User: The target is a 4Fe-4S ferredoxin from the Patescibacteria group, and the binder is a nanobody. Where do they meet?

Target sequence: MPDFKPKIFQQGDRQAVVFHGLCKGCGLCILRCPKKAISFSKDDVGIYHTPTVVINLQKCQQCGLCEIICPDSAILIKK

Starting nanobody: EVQLVESGGRLVRTGGSLRLSCAASGRTSNINPFGWFRQAPGKEREVVAAINVRLDKTWHADFVKGRFTISRDNAKNTVYLQMNSLKPEDTAVYYCAAATYSPYTGEWDDYWGQGTQVTVSS

This is the structural model for those sequences.
């Protein structure tokens, strides 16, 4: 059942949160991440059956750019 | 710990307009996103529109673009769905929904209203 429950990527207290049900699969966050921490999921799909994204917190520096630029507002970065 | 109450659903004719409201109460400071789903008879529930509360950015599903507009009244923690050019296929129960982060559990959860019926006749 589609809902607002996100996919959560977590390392300690740091979270990257993906609302995959809003993601239309554009890939802008992948392109613009300065640490190249974001890739397309091989297993998860969004609203139009396009791949959503996974966020590697070992590479991510919690800059929040992906949250700001996402046209679907599908990514939140919790410090 | 968040309560959502929808209102505004009713019977309208094809081509008509309707405005839905959803008031949030309780611990509303951590809501994001805030928006609307619908479920038509025999179909899976689907997202209609949402707002990123922090960035004040709207999102609409492609099937309603140009016809439906989500907006928010910050002073009352209320979202609205303005529905224009209604078609029979828009007939559904419309649900208000919100995601929230709980600082007590460290987890994300979602909350749902009871739904409001919209029926669009020929």
């Amino acid at each position: 059942m589609p809902d607002f429950k996100p996919k959560i990527f977590q390392q300690g207290d740091r979270q990257a949160v993906v609302f995959h049900g809003l993601c239309k699969g554009c890939g802008l966050c992948i392109l613009r991440c300065p640490k190249k921490a974001i890739s397309f999921s091989k297993d998860d799909v969004g609203i139009y059956h396009t791949p959503t994204v996974v966020i590697n917190l070992q590479k991510c520096q919690q800059c929040g750019l992906c949250e700001i630029i996402c046209p679907d507002s599908a990514i939140l970065i919790k410090k | 710990e968040v309560q959502l109450v929808e209102s505004g659903g009713r019977l309208v004719r094809t081509g008509g307009s309707l405005r839905l409201s959803c008031a949030a109460s309780g611990r509303t400071s951590n809501i994001n996103p805030f928006g609307w789903f619908r479920q038509a008879p025999g179909k899976e529930r689907e997202v209609v529109a949402a707002i990123n509360v922090r960035l004040d950015k709207t999102w609409h599903a492609d099937f309603v673009k140009g016809r439906f507009t989500i907006s928010r009244d910050n002073a009352k923690n209320t979202v609205y769905l303005q529905m224009n050019s209604l078609k029979p296929e828009d007939t559904a129960v419309y649900y208000c929904a919100a995601a929230t982060y709980s600082p007590y559990t460290g987890e994300w959860d979602d909350y749902w209203g009871q739904g409001t019926q919209v029926t669009v006749s020929s």

Model: The site combines the target's hydrophobic Phe4, Phe19, Leu22 and Leu76 with polar residues such as Asp13, Gln15, Glu67, Asp72 and Lys78. Numbering runs sequentially along each chain, not by an antibody scheme. All structures and binding changes here are computed predictions, unconfirmed by measurement.

User: What happens with the binder replacements lysine 57 to tyrosine in CDR2 and tyrosine 101 to phenylalanine in CDR3?

Model: The design ranks far lower than the start, which remains the baseline. Lys57 hydrogen-bonds to the backbone of target Ile68 and Cys70, while Tyr101 rests against target Lys78. The variant has no reliable pose; losing lysine's bonds may matter, but the replacements cannot be judged separately.

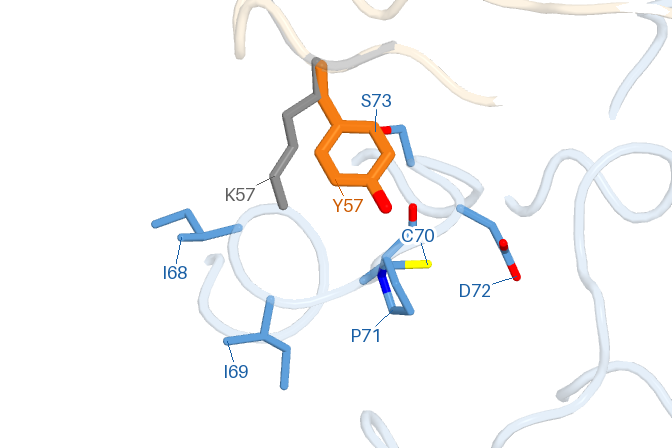
Lysine 57 to tyrosine is overlaid on the baseline pose near target Ile68 and Cys70, with the old side chain gray, the new orange and the target blue. The close-ups each come from a single predicted structure, whose polar contacts are dashed; the discussion ignores those that don't recur across predictions.

User: And alanine 50 to arginine, tryptophan 59 to tyrosine and aspartate 109 to tyrosine?

Model: That is a large predicted loss. In CDR2, Ala50 touches target Phe4, while Trp59 lies against target Leu22, Lys24, Ile47 and Asp72, hydrogen-bonding to Asp72 and the Leu22 backbone. CDR3's Asp109 only grazes target Lys5. The new arrangement is uncertain, but arginine may crowd a hydrophobic spot, and tyrosine covers less than tryptophan.

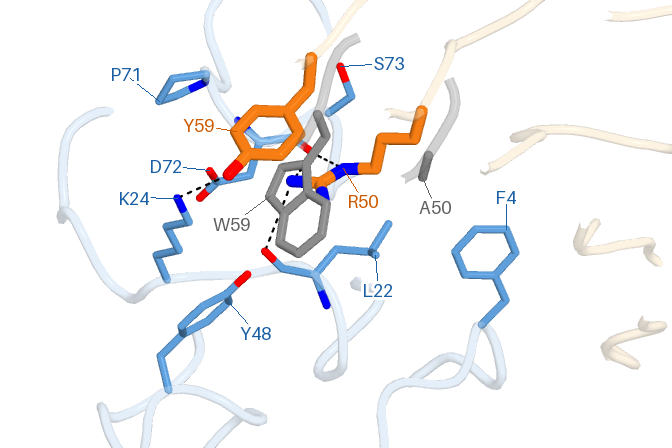
Tryptophan 59 to tyrosine and alanine 50 to arginine appear with target Phe4, Leu22 and Asp72.

User: What about alanine 99 to aspartate with tryptophan 108 to tyrosine, both in CDR3?

Model: This is expected to be a much weaker binder. Ala99 meets target Phe4, and Trp108 spans target Pro6, Ile8, Val17, Phe19 and Leu76. No dependable pose emerges, though a new charge and a smaller ring both seem ill suited to that nonpolar surface.

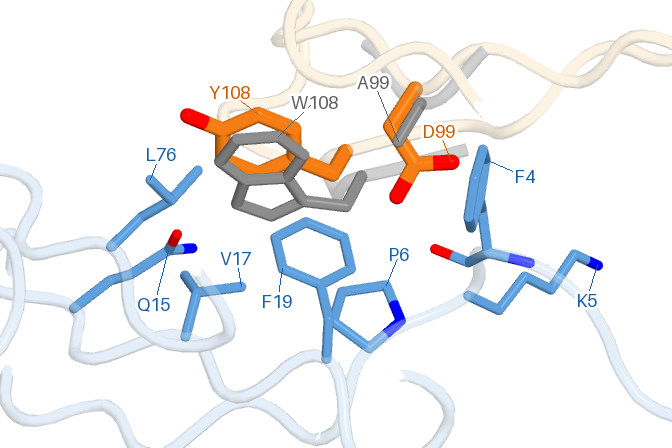
Tryptophan 108 to tyrosine and alanine 99 to aspartate are overlaid on the baseline pose near target Phe4, Val17 and Phe19.

User: How about tyrosine 101 to histidine with tryptophan 108 to histidine?

Model: The pair is predicted to impair binding severely. Histidine is smaller than either ring it replaces and may cover Trp108's hydrophobic patch on the target poorly, although the new contacts are unresolved.

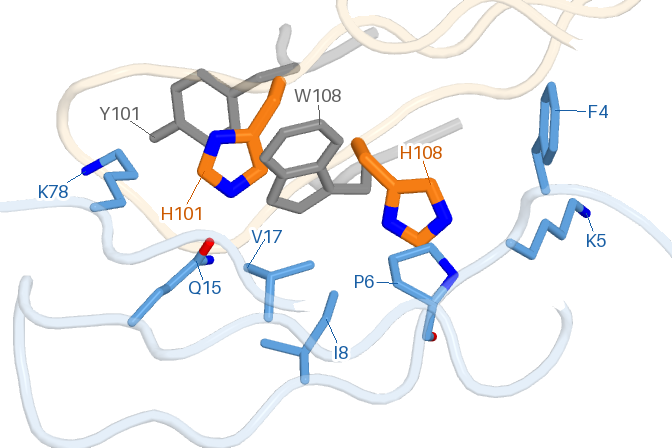
Tryptophan 108 to histidine and tyrosine 101 to histidine are overlaid on the baseline pose near target Pro6, Ile8 and Lys78.

User: What do proline 33 to valine in CDR1 and glycine 106 to histidine in CDR3 do?

Model: They are expected to enhance affinity, and this design becomes the baseline. Val33 keeps proline's contacts with target Phe4 and Phe19, exchanging Leu22 for Leu76. His106 retains the backbone hydrogen bond to target Gln15 and adds packing and a hydrogen bond with target Asp13.

Elsewhere, binder Asn32 gains contacts with target Leu76 and Lys78. Binder Arg45 takes over packing against target Pro2 from framework Phe37 and Glu44, and Phe37 also leaves target Asp13. Either replacement could be responsible.

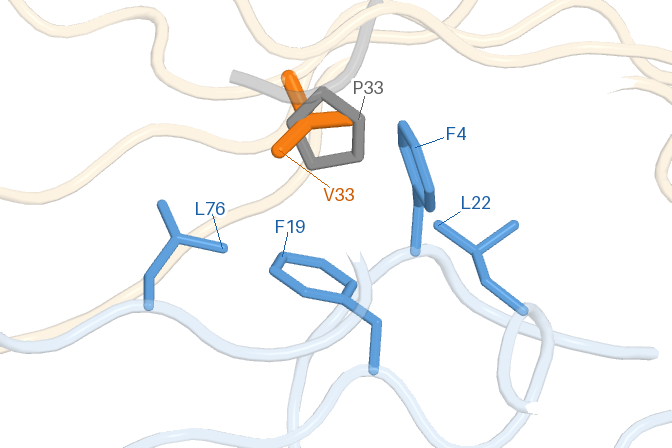
Proline 33 to valine is shown among target Phe4, Phe19, Leu22 and Leu76.

User: From there, what about leucine 55 to threonine, tyrosine 101 to glutamine and aspartate 109 to serine?

Model: The design ranks far lower. CDR2's Leu55 leans on target Glu67 and Tyr101 on target Lys78, whereas Asp109 hardly reaches the target. Smaller polar side chains may sacrifice that packing, but no trustworthy pose shows it.

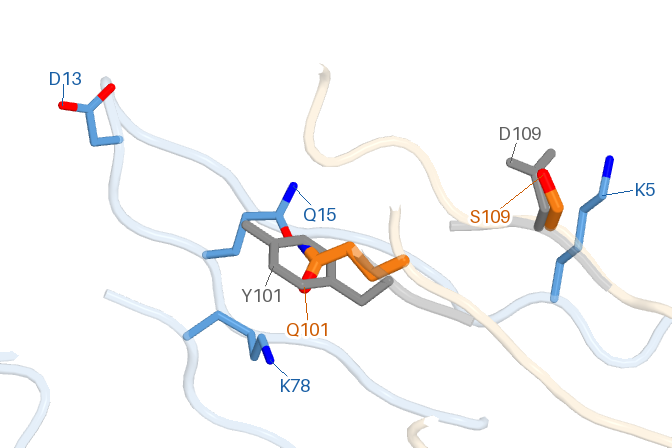
Tyrosine 101 to glutamine and aspartate 109 to serine appear with target Lys5, Gln15 and Lys78.

User: And asparagine 32 to proline, alanine 99 to aspartate and aspartate 110 to tyrosine?

Model: A large predicted loss follows. Proline cannot reproduce the hydrogen bond from CDR1's Asn32 to target Lys78, and aspartate would bring charge beside target Phe4 and Phe19. CDR3's Asp110 sits near the like-charged target Asp3, but also contacts Lys5 and bonds to the Phe4 backbone, which tyrosine may disrupt. With the pose uncertain, these are inferences.

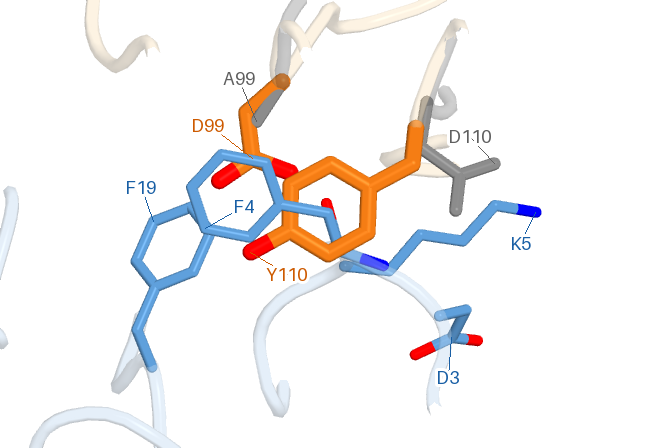
Aspartate 110 to tyrosine and alanine 99 to aspartate are overlaid on the baseline pose near target Asp3, Phe4 and Phe19.

User: What comes of tryptophan 59 to phenylalanine, alanine 98 to glutamate and aspartate 109 to glycine?

Model: They are expected to reduce affinity sharply. Phenylalanine lacks the ring NH that lets Trp59 donate a hydrogen bond. CDR3's Ala98 and Asp109 only brush the target, though replacing them might reshape the loop. The variant cannot be placed reliably.

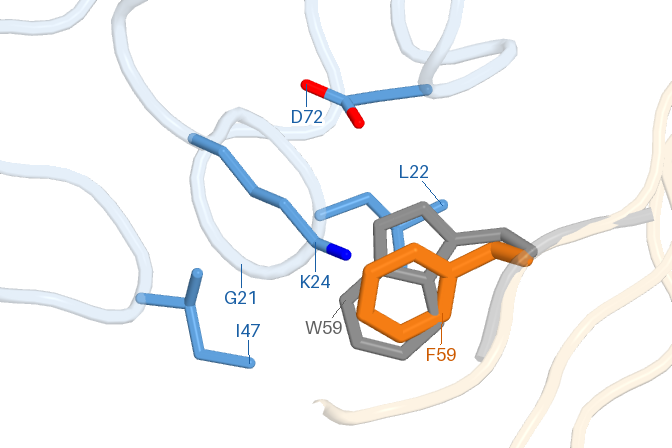
Tryptophan 59 to phenylalanine is overlaid on the baseline pose near target Leu22, Lys24 and Asp72.

User: And tryptophan 59 to tyrosine with alanine 98 to valine?

Model: This ranks far below the baseline, again without a settled pose. Tyrosine can donate a hydrogen bond, but perhaps not with tryptophan's geometry at target Leu22 and Asp72. The bulkier Val98 could also contribute.

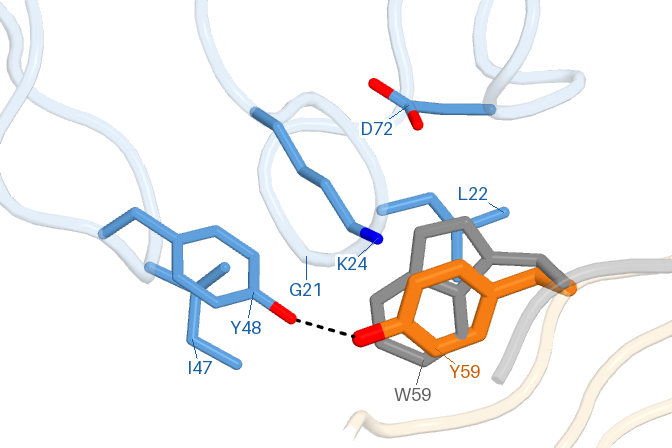
Tryptophan 59 to tyrosine is shown with target Leu22, Ile47 and Asp72.

User: How do phenylalanine 34 to lysine, arginine 54 to lysine and tyrosine 101 to histidine fare?

Model: The design is expected to be a weaker binder. In CDR2, Arg54's salt bridge to target Glu67 disappears even though lysine keeps the charge, suggesting that reach or shape matters. His101 still meets target Lys78. CDR1's position 34 only skims target Phe4 either way, so any effect there may lie within the nanobody.

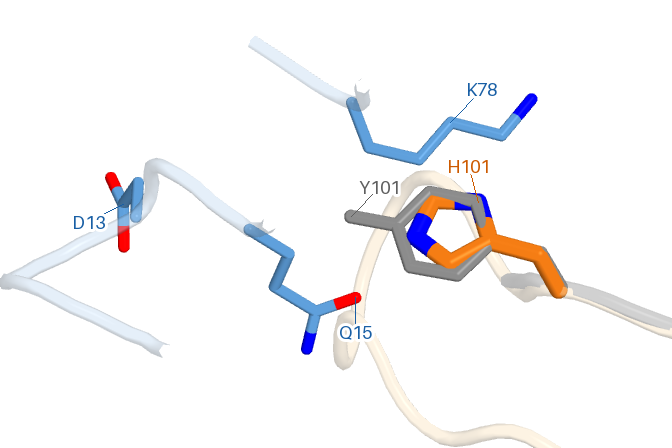
Tyrosine 101 to histidine appears with target Asp13, Gln15 and Lys78.

User: What about tyrosine 104 to glutamate and histidine 106 to arginine, in CDR3?

Model: That is a predicted gain, and both carry forward. Arg106 keeps the packing against target Asp13 and the backbone bond to target Gln15, but drops histidine's hydrogen bond to Asp13. Position 104 has no consistent contact before or after. A positive charge may suit Asp13, but the contacts themselves do not explain the result.

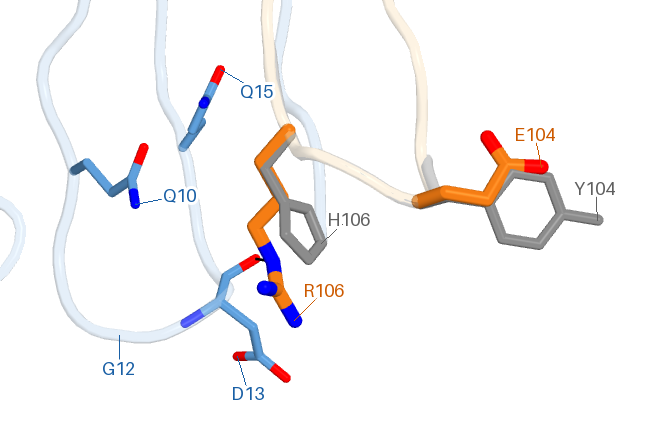
Histidine 106 to arginine and tyrosine 104 to glutamate are shown with target Asp13 and Gln15.

User: And aspartate 56 to glycine, tyrosine 101 to arginine and serine 102 to aspartate?

Model: Together they are predicted to improve binding, giving a new baseline. Arg101 preserves the packing against target Lys78 and adds a hydrogen bond to target Gln15, plausibly because it combines a long stem with a polar tip. Binder Asp109 also gains a salt bridge to target Lys5. Positions 56 in CDR2 and 102 in CDR3 make no lasting contact in either design, but could act indirectly.

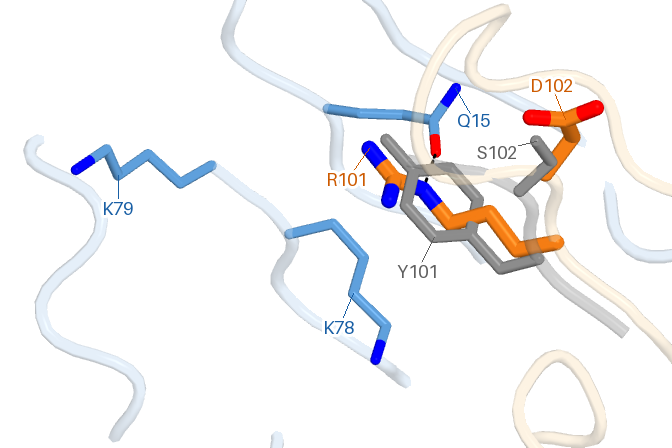
Tyrosine 101 to arginine and serine 102 to aspartate appear with target Gln15, Lys78 and Lys79.

User: What follows from asparagine 32 to serine, valine 33 to isoleucine and arginine 106 to glycine?

Model: The design ranks far lower. In this baseline, Arg106 forms a salt bridge with target Asp13 and hydrogen-bonds to its backbone; glycine removes that side chain. Serine may fall short of target Lys78, and isoleucine may crowd target Phe4 and Phe19. The pose is too uncertain to tell.

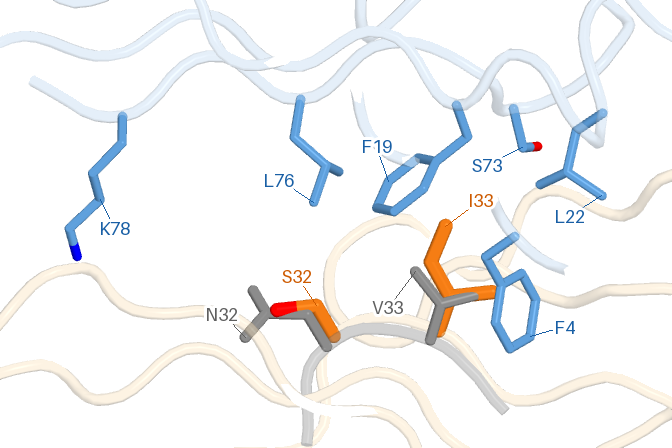
Valine 33 to isoleucine and asparagine 32 to serine are shown with target Phe19, Leu76 and Lys78.

User: How about arginine 54 to valine, leucine 55 to isoleucine and arginine 101 to threonine?

Model: These are expected to reduce affinity greatly. Valine cannot make Arg54's salt bridge to target Glu67, isoleucine may alter the neighbouring packing, and threonine is probably too short for target Gln15. No reliable structure distinguishes these possibilities.

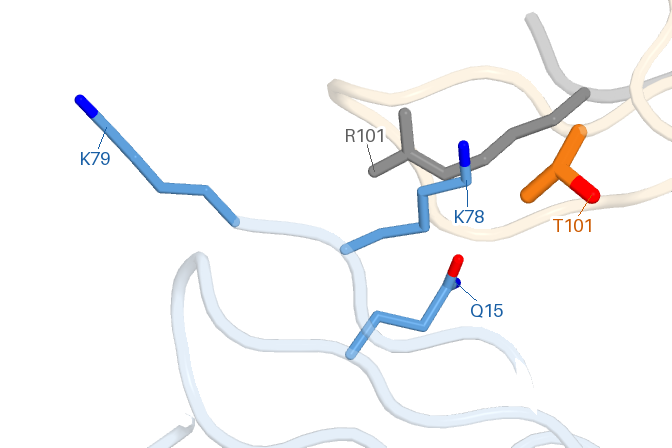
Arginine 101 to threonine is overlaid on the baseline pose near target Gln15 and Lys78.

User: And valine 33 to isoleucine, leucine 55 to threonine and arginine 101 to glutamate?

Model: The result is a large predicted loss. Ile33 keeps target Phe4 and Phe19 but loses Leu76, and Thr55 scarcely reaches target Glu67. Glu101 gains a salt bridge with target Lys78 while giving up the bond to Gln15, and binder Arg106 shifts its packing from target Asp13 to Gln15. The new charge pair apparently cannot offset the rest.

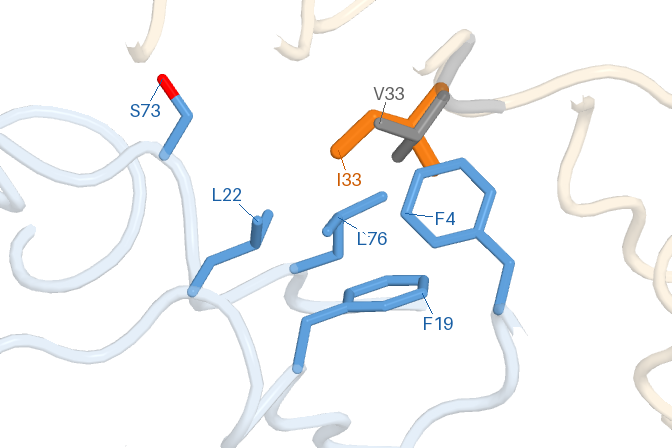
Valine 33 to isoleucine appears among target Phe4, Phe19 and Leu76.

User: What about valine 33 to leucine with tryptophan 108 to methionine?

Model: This is expected to be a far weaker binder. Trp108 now covers target Pro6, Ile8, Val17, Phe19 and Lys78 and hydrogen-bonds to Gln15. Methionine offers neither the broad ring nor its donor, and leucine may fit valine's space poorly. The new contacts are unclear, but hydrophobicity alone seems insufficient.

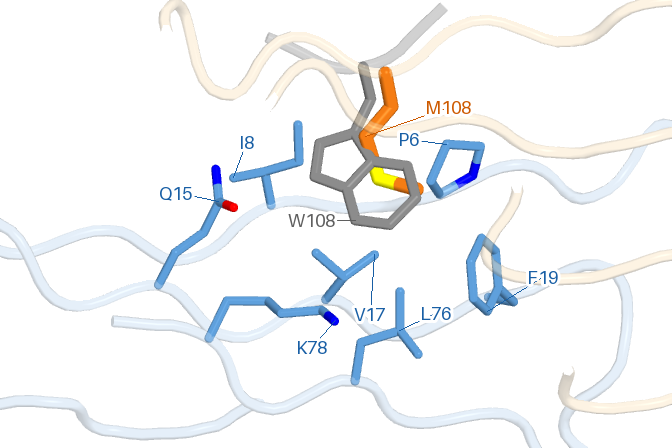
Tryptophan 108 to methionine is shown with target Pro6, Ile8, Val17 and Phe19.

User: Which design ranks highest overall?

Model: The current baseline, which ranks far higher than the start. It carries proline 33 to valine, aspartate 56 to glycine, tyrosine 101 to arginine, serine 102 to aspartate, tyrosine 104 to glutamate and glycine 106 to arginine, and its interface is predicted with confidence.

Its sequence: EVQLVESGGRLVRTGGSLRLSCAASGRTSNINVFGWFRQAPGKEREVVAAINVRLGKTWHADFVKGRFTISRDNAKNTVYLQMNSLKPEDTAVYYCAAATRDPETREWDDYWGQGTQVTVSS

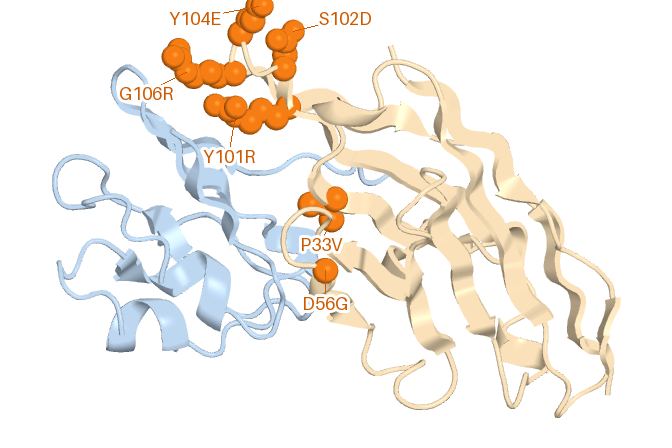
The whole complex shows the target in pale blue and the binder in pale orange, with side chains that differ from the start as orange spheres.

User: What does this target want from a binder?

Model: The predictions favor tryptophans at binder positions 59 and 108 for broad packing and hydrogen bonding, with compact Val33 and Ala99 against target Phe4 and Phe19. Around these, they favor long, positive binder side chains: Arg54 at target Glu67, Lys57 at the target backbone, Arg101 at target Gln15 and Arg106 at target Asp13. Binder Asn32 and Leu55 add support.

They disfavor designs that shrink either tryptophan, put charge at binder positions 50 or 99, enlarge Val33 or shorten those arginines. Every design combines several replacements, so each single-position preference remains an inference.